User: A phenylalanine in a loop of a WYL domain-containing protein from Enterococcus is surrounded by side chains from an 85-residue minibinder. How does the binder hold it?

Target: MIATQQKEYRNIPFKVRLSDKGKEHFLKNKFPNMRLTVTDNDSFILGEFNNNELPFLTNYFLGFGEHVEILEPKILRQEYMMLIEKLLSRYKE

Starting binder: MSEEERRKLVREYIPKIIKLLKKYGFEKELPEAVKEIREFLTRLLRLPPEERMGLMFDFLQRQPIFKNDEFAEEFYRLVKEMESQ

Co-folded model of the target and the binder:
Amino acid sequence: MIATQQKEYRNIPFKVRLSDKGKEHFLKNKFPNMRLTVTDNDSFILGEFNNNELPFLTNYFLGFGEHVEILEPKILRQEYMMLIEKLLSRYKE
Amino acid sequence: MSEEERRKLVREYIPKIIKLLKKYGFEKELPEAVKEIREFLTRLLRLPPEERMGLMFDFLQRQPIFKNDEFAEEFYRLVKEMESQ
């Protein structure tokens, strides 16, 4: 049975990649709907979100600095990149 | 959802929360934990959905019982189940 979203924006899966320092940051700032998967050289967080939770997630991952890479979904990647571009523009001349 | 429906829903989930607290050996913490969790669930359901994840994160950071990862995960799943009602 295909799960039907009443609002089409619930339980959207996400995936991010972490460096070793990103993993250390996650372990100090865990959220229980996020699962850490560790491989030889990379770690990944898998989780899910509702579309209205995008602002929380972008700010949560911003705290990882350069130690996180948003892989999926596109809407999360795009929102994160827009936040970064906005922040960068505050510092450029 | 009306105030009465929120109150009823929280009341329905408190026994599940108590069972979970006991499962993880938190009997000593039970009176205070139930009080804090009931207040938390009530506040959560009054918030717009987009603000709930932030409140959840703050709450989980403040309570020592959530340092147990398995408990925190099961607690989170119960709360999400409640929200989906």

Model: All structures and binding outcomes here are predictions from modeled interfaces, not measurements. That residue is the target's Phe31, contacted by binder Met53, Met56 and Phe57 from helix 3 and Tyr76 from helix 4. Binder Leu60 and Tyr76 cover the neighboring Pro32. Around them, binder Asp69, Glu73 and Lys80 form salt bridges with target Lys30, Arg35 and Glu53, respectively.

User: What happens with E50R, L60M, D69G and E73Y?

Model: Computed binding goes down. In the parent, the best design so far, Glu50 lies against target Asn52 and Leu60 against Pro32. The variant has no reliable placement, so its contacts are unknown. Glycine and tyrosine cannot supply the charges that pair with target Lys30 and Arg35, which may contribute.

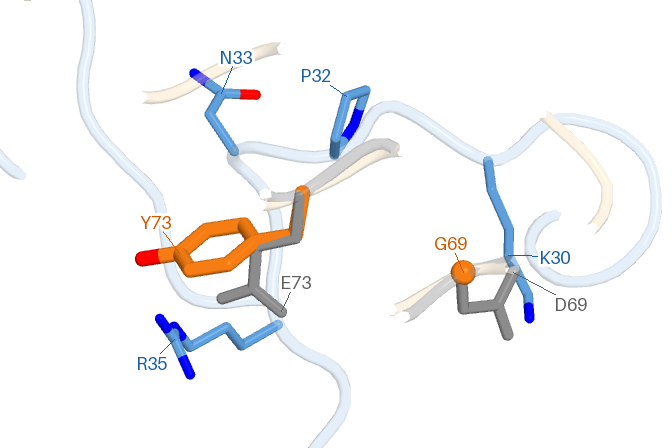
E73Y and D69G are overlaid on the parent's pose near target Lys30, Pro32, Asn33 and Arg35, with old side chains gray, new ones orange and target residues blue. The close-ups each come from a single predicted structure, whose polar contacts are dashed; the discussion ignores those that don't recur across predictions.

User: How about L60K with E73R?

Model: This is a predicted loss, with no dependable binding arrangement. Lysine puts a charge where leucine covers the target's nonpolar Pro32, and arginine replaces the acidic partner of target Arg35. Either could be unfavorable beside a loop that already carries positive charges.

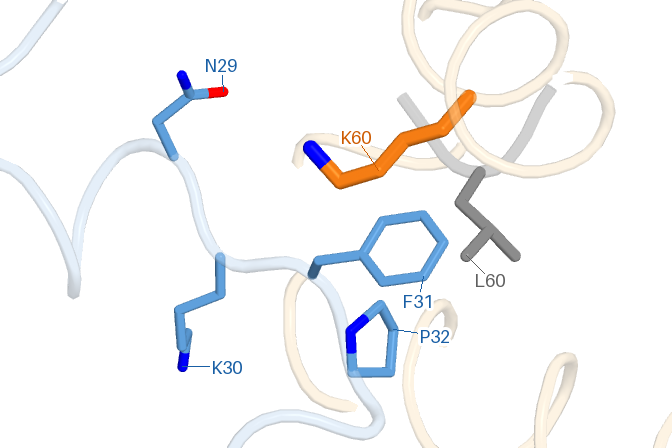
L60K is shown with target Asn29, Lys30, Phe31 and Pro32.

User: What do P49V, E50Q, M56F and F57V do?

Model: They lower computed binding and leave the docking uncertain. The parent's Pro49 and Glu50 sit by target Asn52, Met56 meets Phe31, and Phe57 reaches target Asn29, Phe31, Phe56 and Tyr60. Valine is probably too short to span that aromatic cluster, though its effect cannot be separated from the others.

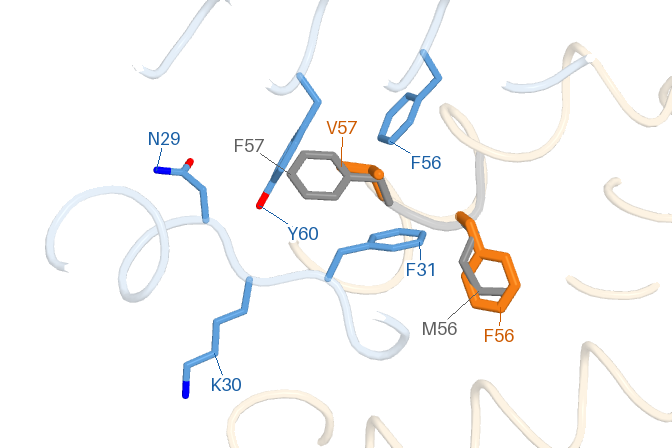
F57V and M56F are overlaid on the parent's pose beside target Asn29, Lys30, Phe31, Phe56 and Tyr60.

User: And E50D, Y76P and R77L?

Model: Predicted binding falls, and the model cannot settle on a complex. Binder Arg77 has no lasting contact and Glu50 meets only target Asn52, but Tyr76 covers Phe31, Pro32 and Asn33 and hydrogen-bonds to that asparagine. Proline removes the ring and tends to break helices, making it the likeliest cause.

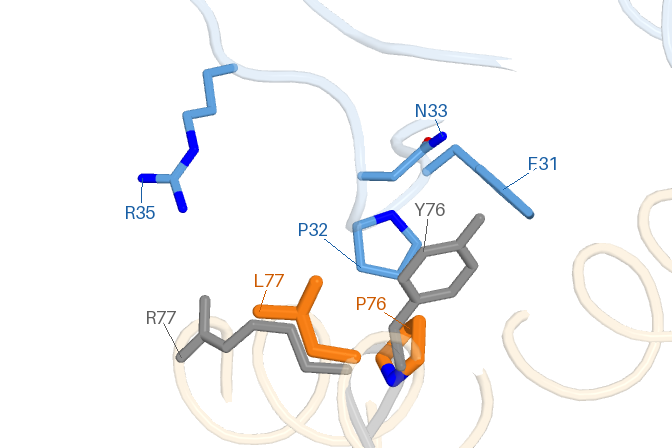
Y76P and R77L are overlaid on the parent's pose near target Phe31, Pro32, Asn33 and Arg35.

User: What comes of E50L, L60Y and S84D?

Model: The result is a predicted loss, with the binder's position unresolved. Leucine removes a polar group beside target Asn52, tyrosine may crowd Pro32, and aspartate replaces a serine that only grazes target Arg10. These remain possibilities, and the parent is still the starting design.

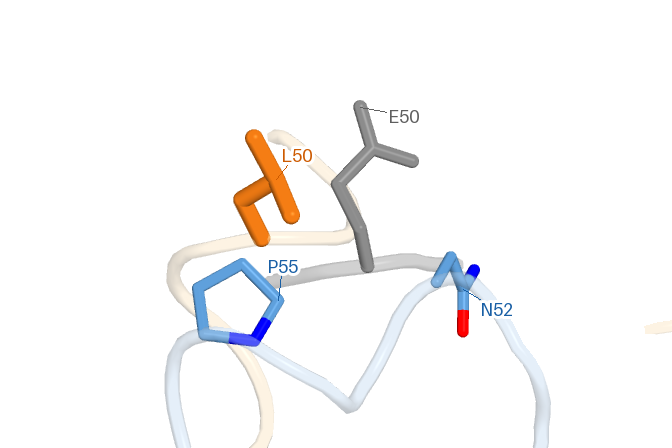
E50L is shown beside target Asn52 and Pro55.

User: How do L44F and L60I fare?

Model: Computed binding goes up, and this variant becomes the parent. Binder position 44, in helix 2, has no persistent target contact with either residue. Ile60 rests on target Pro32 just as leucine does. Its earlier branching might fit the proline better, or Phe44 might alter the binder's own packing, but the contacts do not decide this.

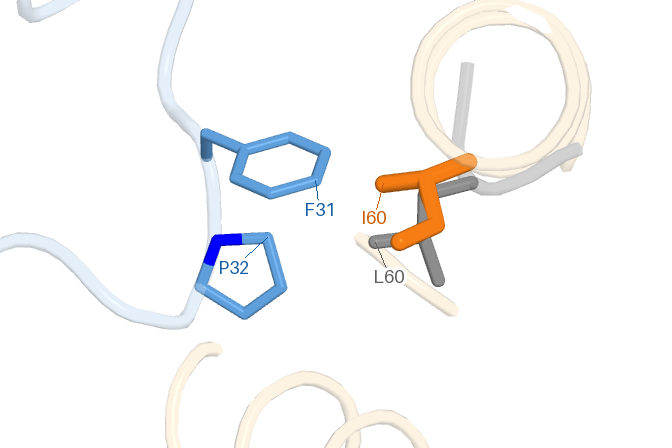
L60I is shown with target Phe31 and Pro32.

User: What about Y24H, E50Q, F57H and S84A?

Model: Together they give a predicted gain, and all carry forward. Binder His57 keeps phenylalanine's contacts with target Phe31, Phe56 and Tyr60, and turns simple packing against Asn29 into a hydrogen bond. A polar ring plausibly suits this border between aromatic and amide side chains. Binder Tyr76 also picks up a hydrogen bond to Asn33 that this variant's parent lacks. Position 50 only brushes target Asn52 before and after, while 24 and 84 make no steady contact. No substitution earns the credit alone.

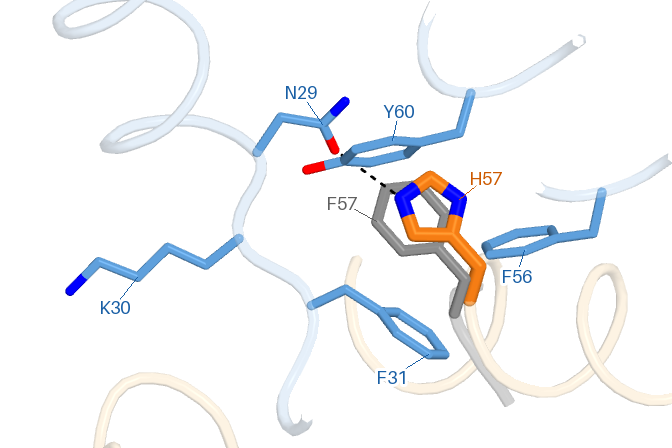
F57H is shown among target Asn29, Lys30, Phe31, Phe56 and Tyr60.

User: What is the effect of G54I, Q61D and D69Q?

Model: Computed binding drops sharply, and no trustworthy pose emerges. The parent's Gln61 hydrogen-bonds to target Asn29 and the backbone of Lys30, whereas aspartate is shorter and has no side-chain donor. Gln69 gives up the charge that pairs with Lys30, and isoleucine adds bulk where Gly54 skims target Phe56. All three could interfere.

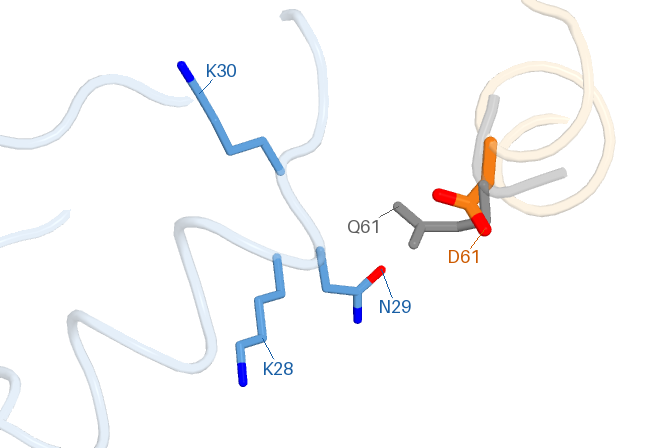
Q61D is shown near target Lys28, Asn29 and Lys30.

User: And L55H, F59L and Q63N?

Model: They bring a large predicted gain and make the new parent. None has a stable target contact before or after: 55 and 59 are in helix 3, and 63 is in the following loop. Elsewhere, binder Pro49 now packs against target Asn52, Ile60 reaches Phe31, and Glu73 hydrogen-bonds to the Asn33 backbone, while Tyr76 loses its hydrogen bond to Asn33. The substitutions may act indirectly, by adjusting how the helices sit.

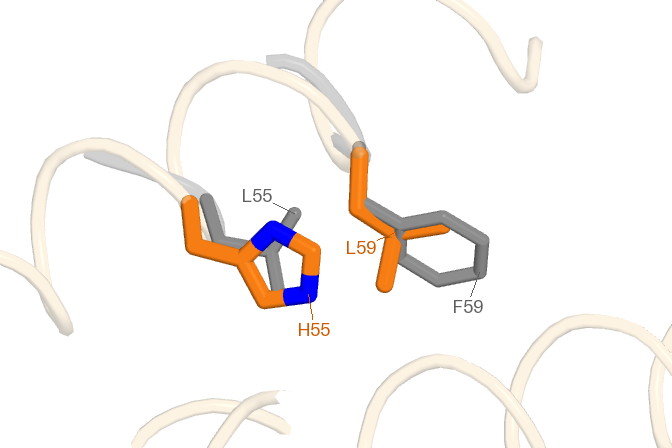
L55H and F59L are shown, with no target residue near enough to draw.

User: What do I60V and Y76I give?

Model: They give a large predicted loss. In the parent, both binder residues cover target Phe31 and Pro32, and Tyr76 also reaches Asn33. The variant docks differently, with Val60 against target Lys74 and Ile76 against Lys74, Ile75 and Gln78. The smaller side chains may no longer cover enough of the loop to hold the binder there.

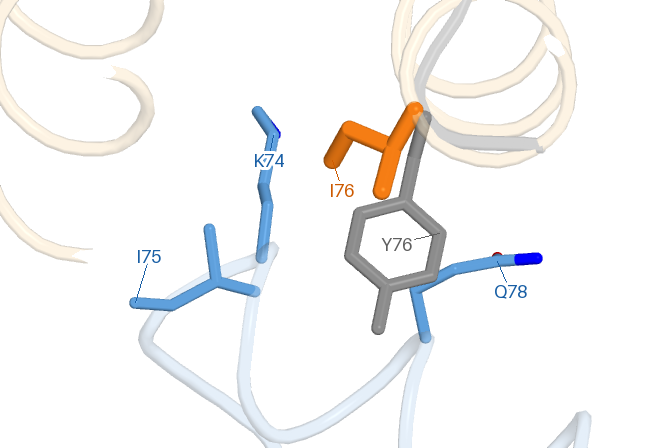
Y76I is shown with the two binders superimposed, near target Lys74, Ile75 and Gln78.

User: How does the binder respond to Q50N, I60F and E73Q?

Model: Its computed binding goes down steeply. Asn50 packs against target Asn52, which glutamine only brushes, and Phe60 retains the contacts with Phe31 and Pro32. However, Glu73 rests on Pro32 and bonds to the Asn33 backbone, while Gln73 loses that bond and hardly meets the proline. A charged carboxylate may be the better acceptor here, and phenylalanine could also fit less well.

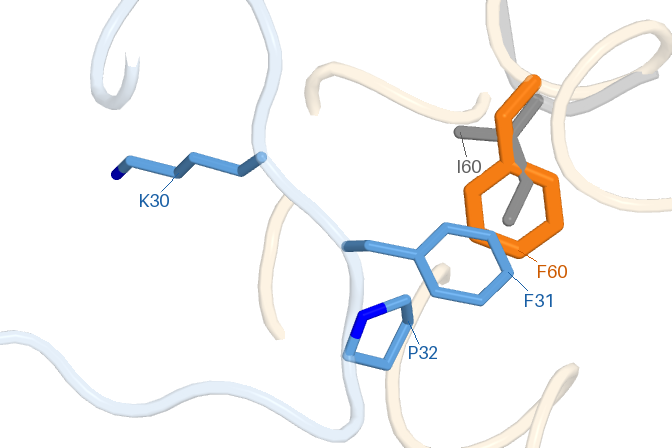
I60F is shown with target Lys30, Phe31 and Pro32.

User: What about M53G, Y76M and E83L?

Model: The predicted loss is large, and the complex cannot be placed reliably. Glycine strips away the binder side chain that lies against target Phe31, Glu53 and Phe56, and methionine replaces the ring over Phe31, Pro32 and Asn33. Leu83 removes a negative charge near target Glu53, but any benefit is apparently outweighed.

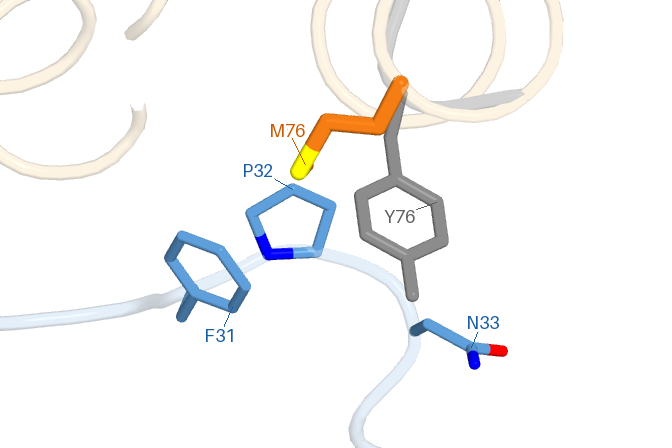
Y76M is overlaid on the parent's pose beside target Phe31, Pro32 and Asn33.

User: And M56Q, D69E and Y76P?

Model: Computed binding falls a long way, without a convincing pose. Glutamine puts a polar amide where binder Met56 meets target Phe31, and proline takes away Tyr76's loop contacts, probably distorting helix 4. Glu69 keeps the charge that pairs with target Lys30, but whether its extra length is tolerated stays unknown.

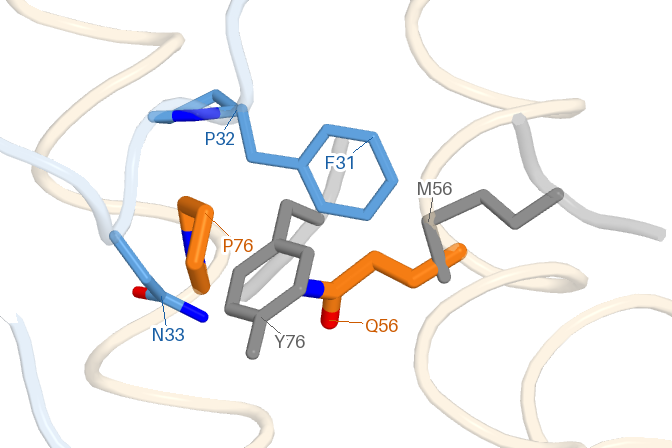
Y76P and M56Q are shown with target Phe31, Pro32 and Asn33.

User: What happens with R11E, L30A, E32K and E36D?

Model: There is a large predicted loss. These positions in binder helices 1 and 2 have no consistent target contact in either design. Binder Glu73 loses its hydrogen bond to the target's Asn33 backbone, while Tyr76 gains one to Asn33. That exchange hardly explains so large a drop. Reversed charges and a shortened leucine may unsettle the binder's fold.

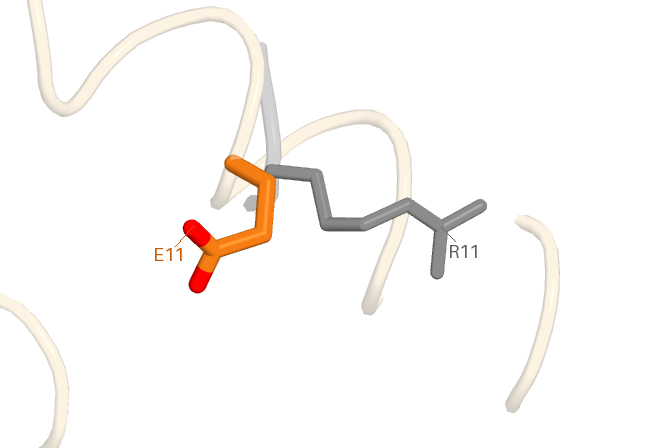
R11E is shown, with no target residue within drawing range.

User: How about R11E, Q50E, H57Q and D58G?

Model: Computed binding goes down markedly. Gln57 still meets target Phe31 and Phe56 but lacks histidine's contact with Tyr60 and hydrogen bond to Asn29, suggesting that the ring helps. Binder Glu73 also loses its hold on Pro32 and Asn33. Position 50 remains marginal, and 11 and 58 stay off the interface, although glycine could loosen helix 3.

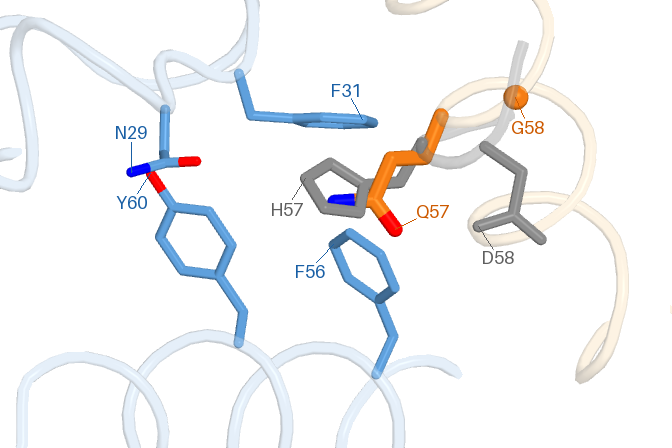
H57Q and D58G are shown with target Asn29, Phe31, Phe56 and Tyr60.

User: What do I60L, A72L and Y76H do?

Model: They produce a large predicted loss. Binder Leu60 keeps the contacts with target Phe31 and Pro32, Leu72 meets Pro32 more fully than alanine, and Glu83 no longer sits near target Glu53. Yet His76 touches only Pro32, giving up tyrosine's contacts with Phe31 and Asn33. The smaller ring may cover too little, or Leu72 may displace it.

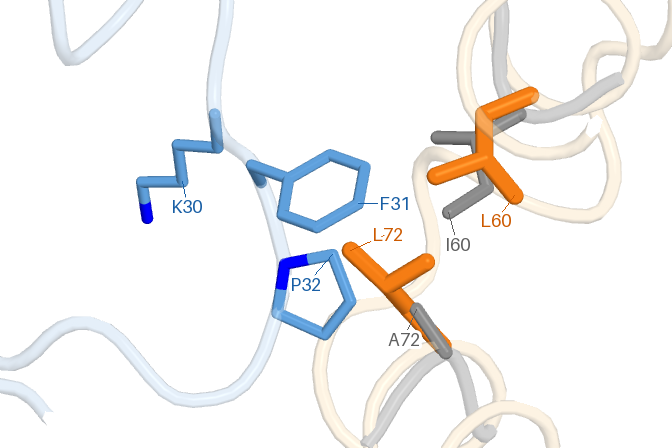
I60L and A72L are shown with target Lys30, Phe31 and Pro32.

User: Which design is best overall, and what does this target want?

Model: The best carries Y24H, L44F, E50Q, L55H, F57H, F59L, L60I, Q63N and S84A. It has a confidently modeled interface and a large predicted gain over the start.

Final binder: MSEEERRKLVREYIPKIIKLLKKHGFEKELPEAVKEIREFLTRFLRLPPQERMGHMHDLIQRNPIFKNDEFAEEFYRLVKEMEAQ

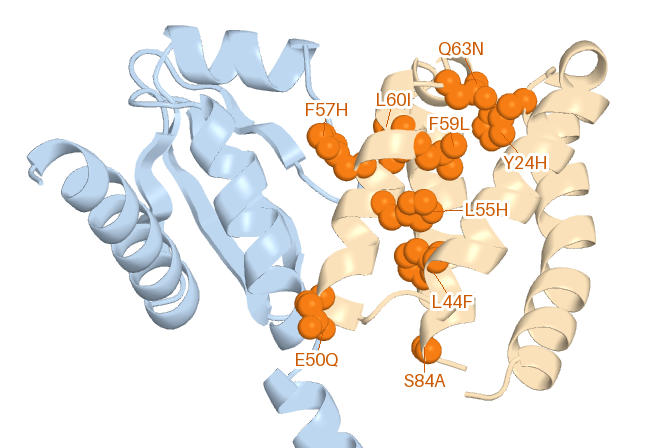
The whole final complex shows the target in pale blue, the binder in pale orange and side chains that differ from the start as orange spheres.

The predictions favor enclosing target Phe31 and Pro32 with nonpolar and aromatic side chains: binder Met53, Met56, Ile60 and Tyr76. At binder position 57 they favor a ring that reaches target Phe56 and Tyr60, with histidine adding a hydrogen bond to Asn29. Around this core, binder Gln61 bonds to Asn29, Glu73 accepts a hydrogen bond from the Asn33 backbone, and Asp69 and Lys80 pair with target Lys30 and Glu53. Binder Pro49 rests against Asn52 at the edge.

They disfavor variants that shrink binder positions 53 or 76, remove the ring at 57 or the acids at 69 and 73, or put proline in helix 4. Because every variant combines substitutions, these preferences are inferences. Positions away from the interface also need care, since changes there accompany large predicted shifts in both directions.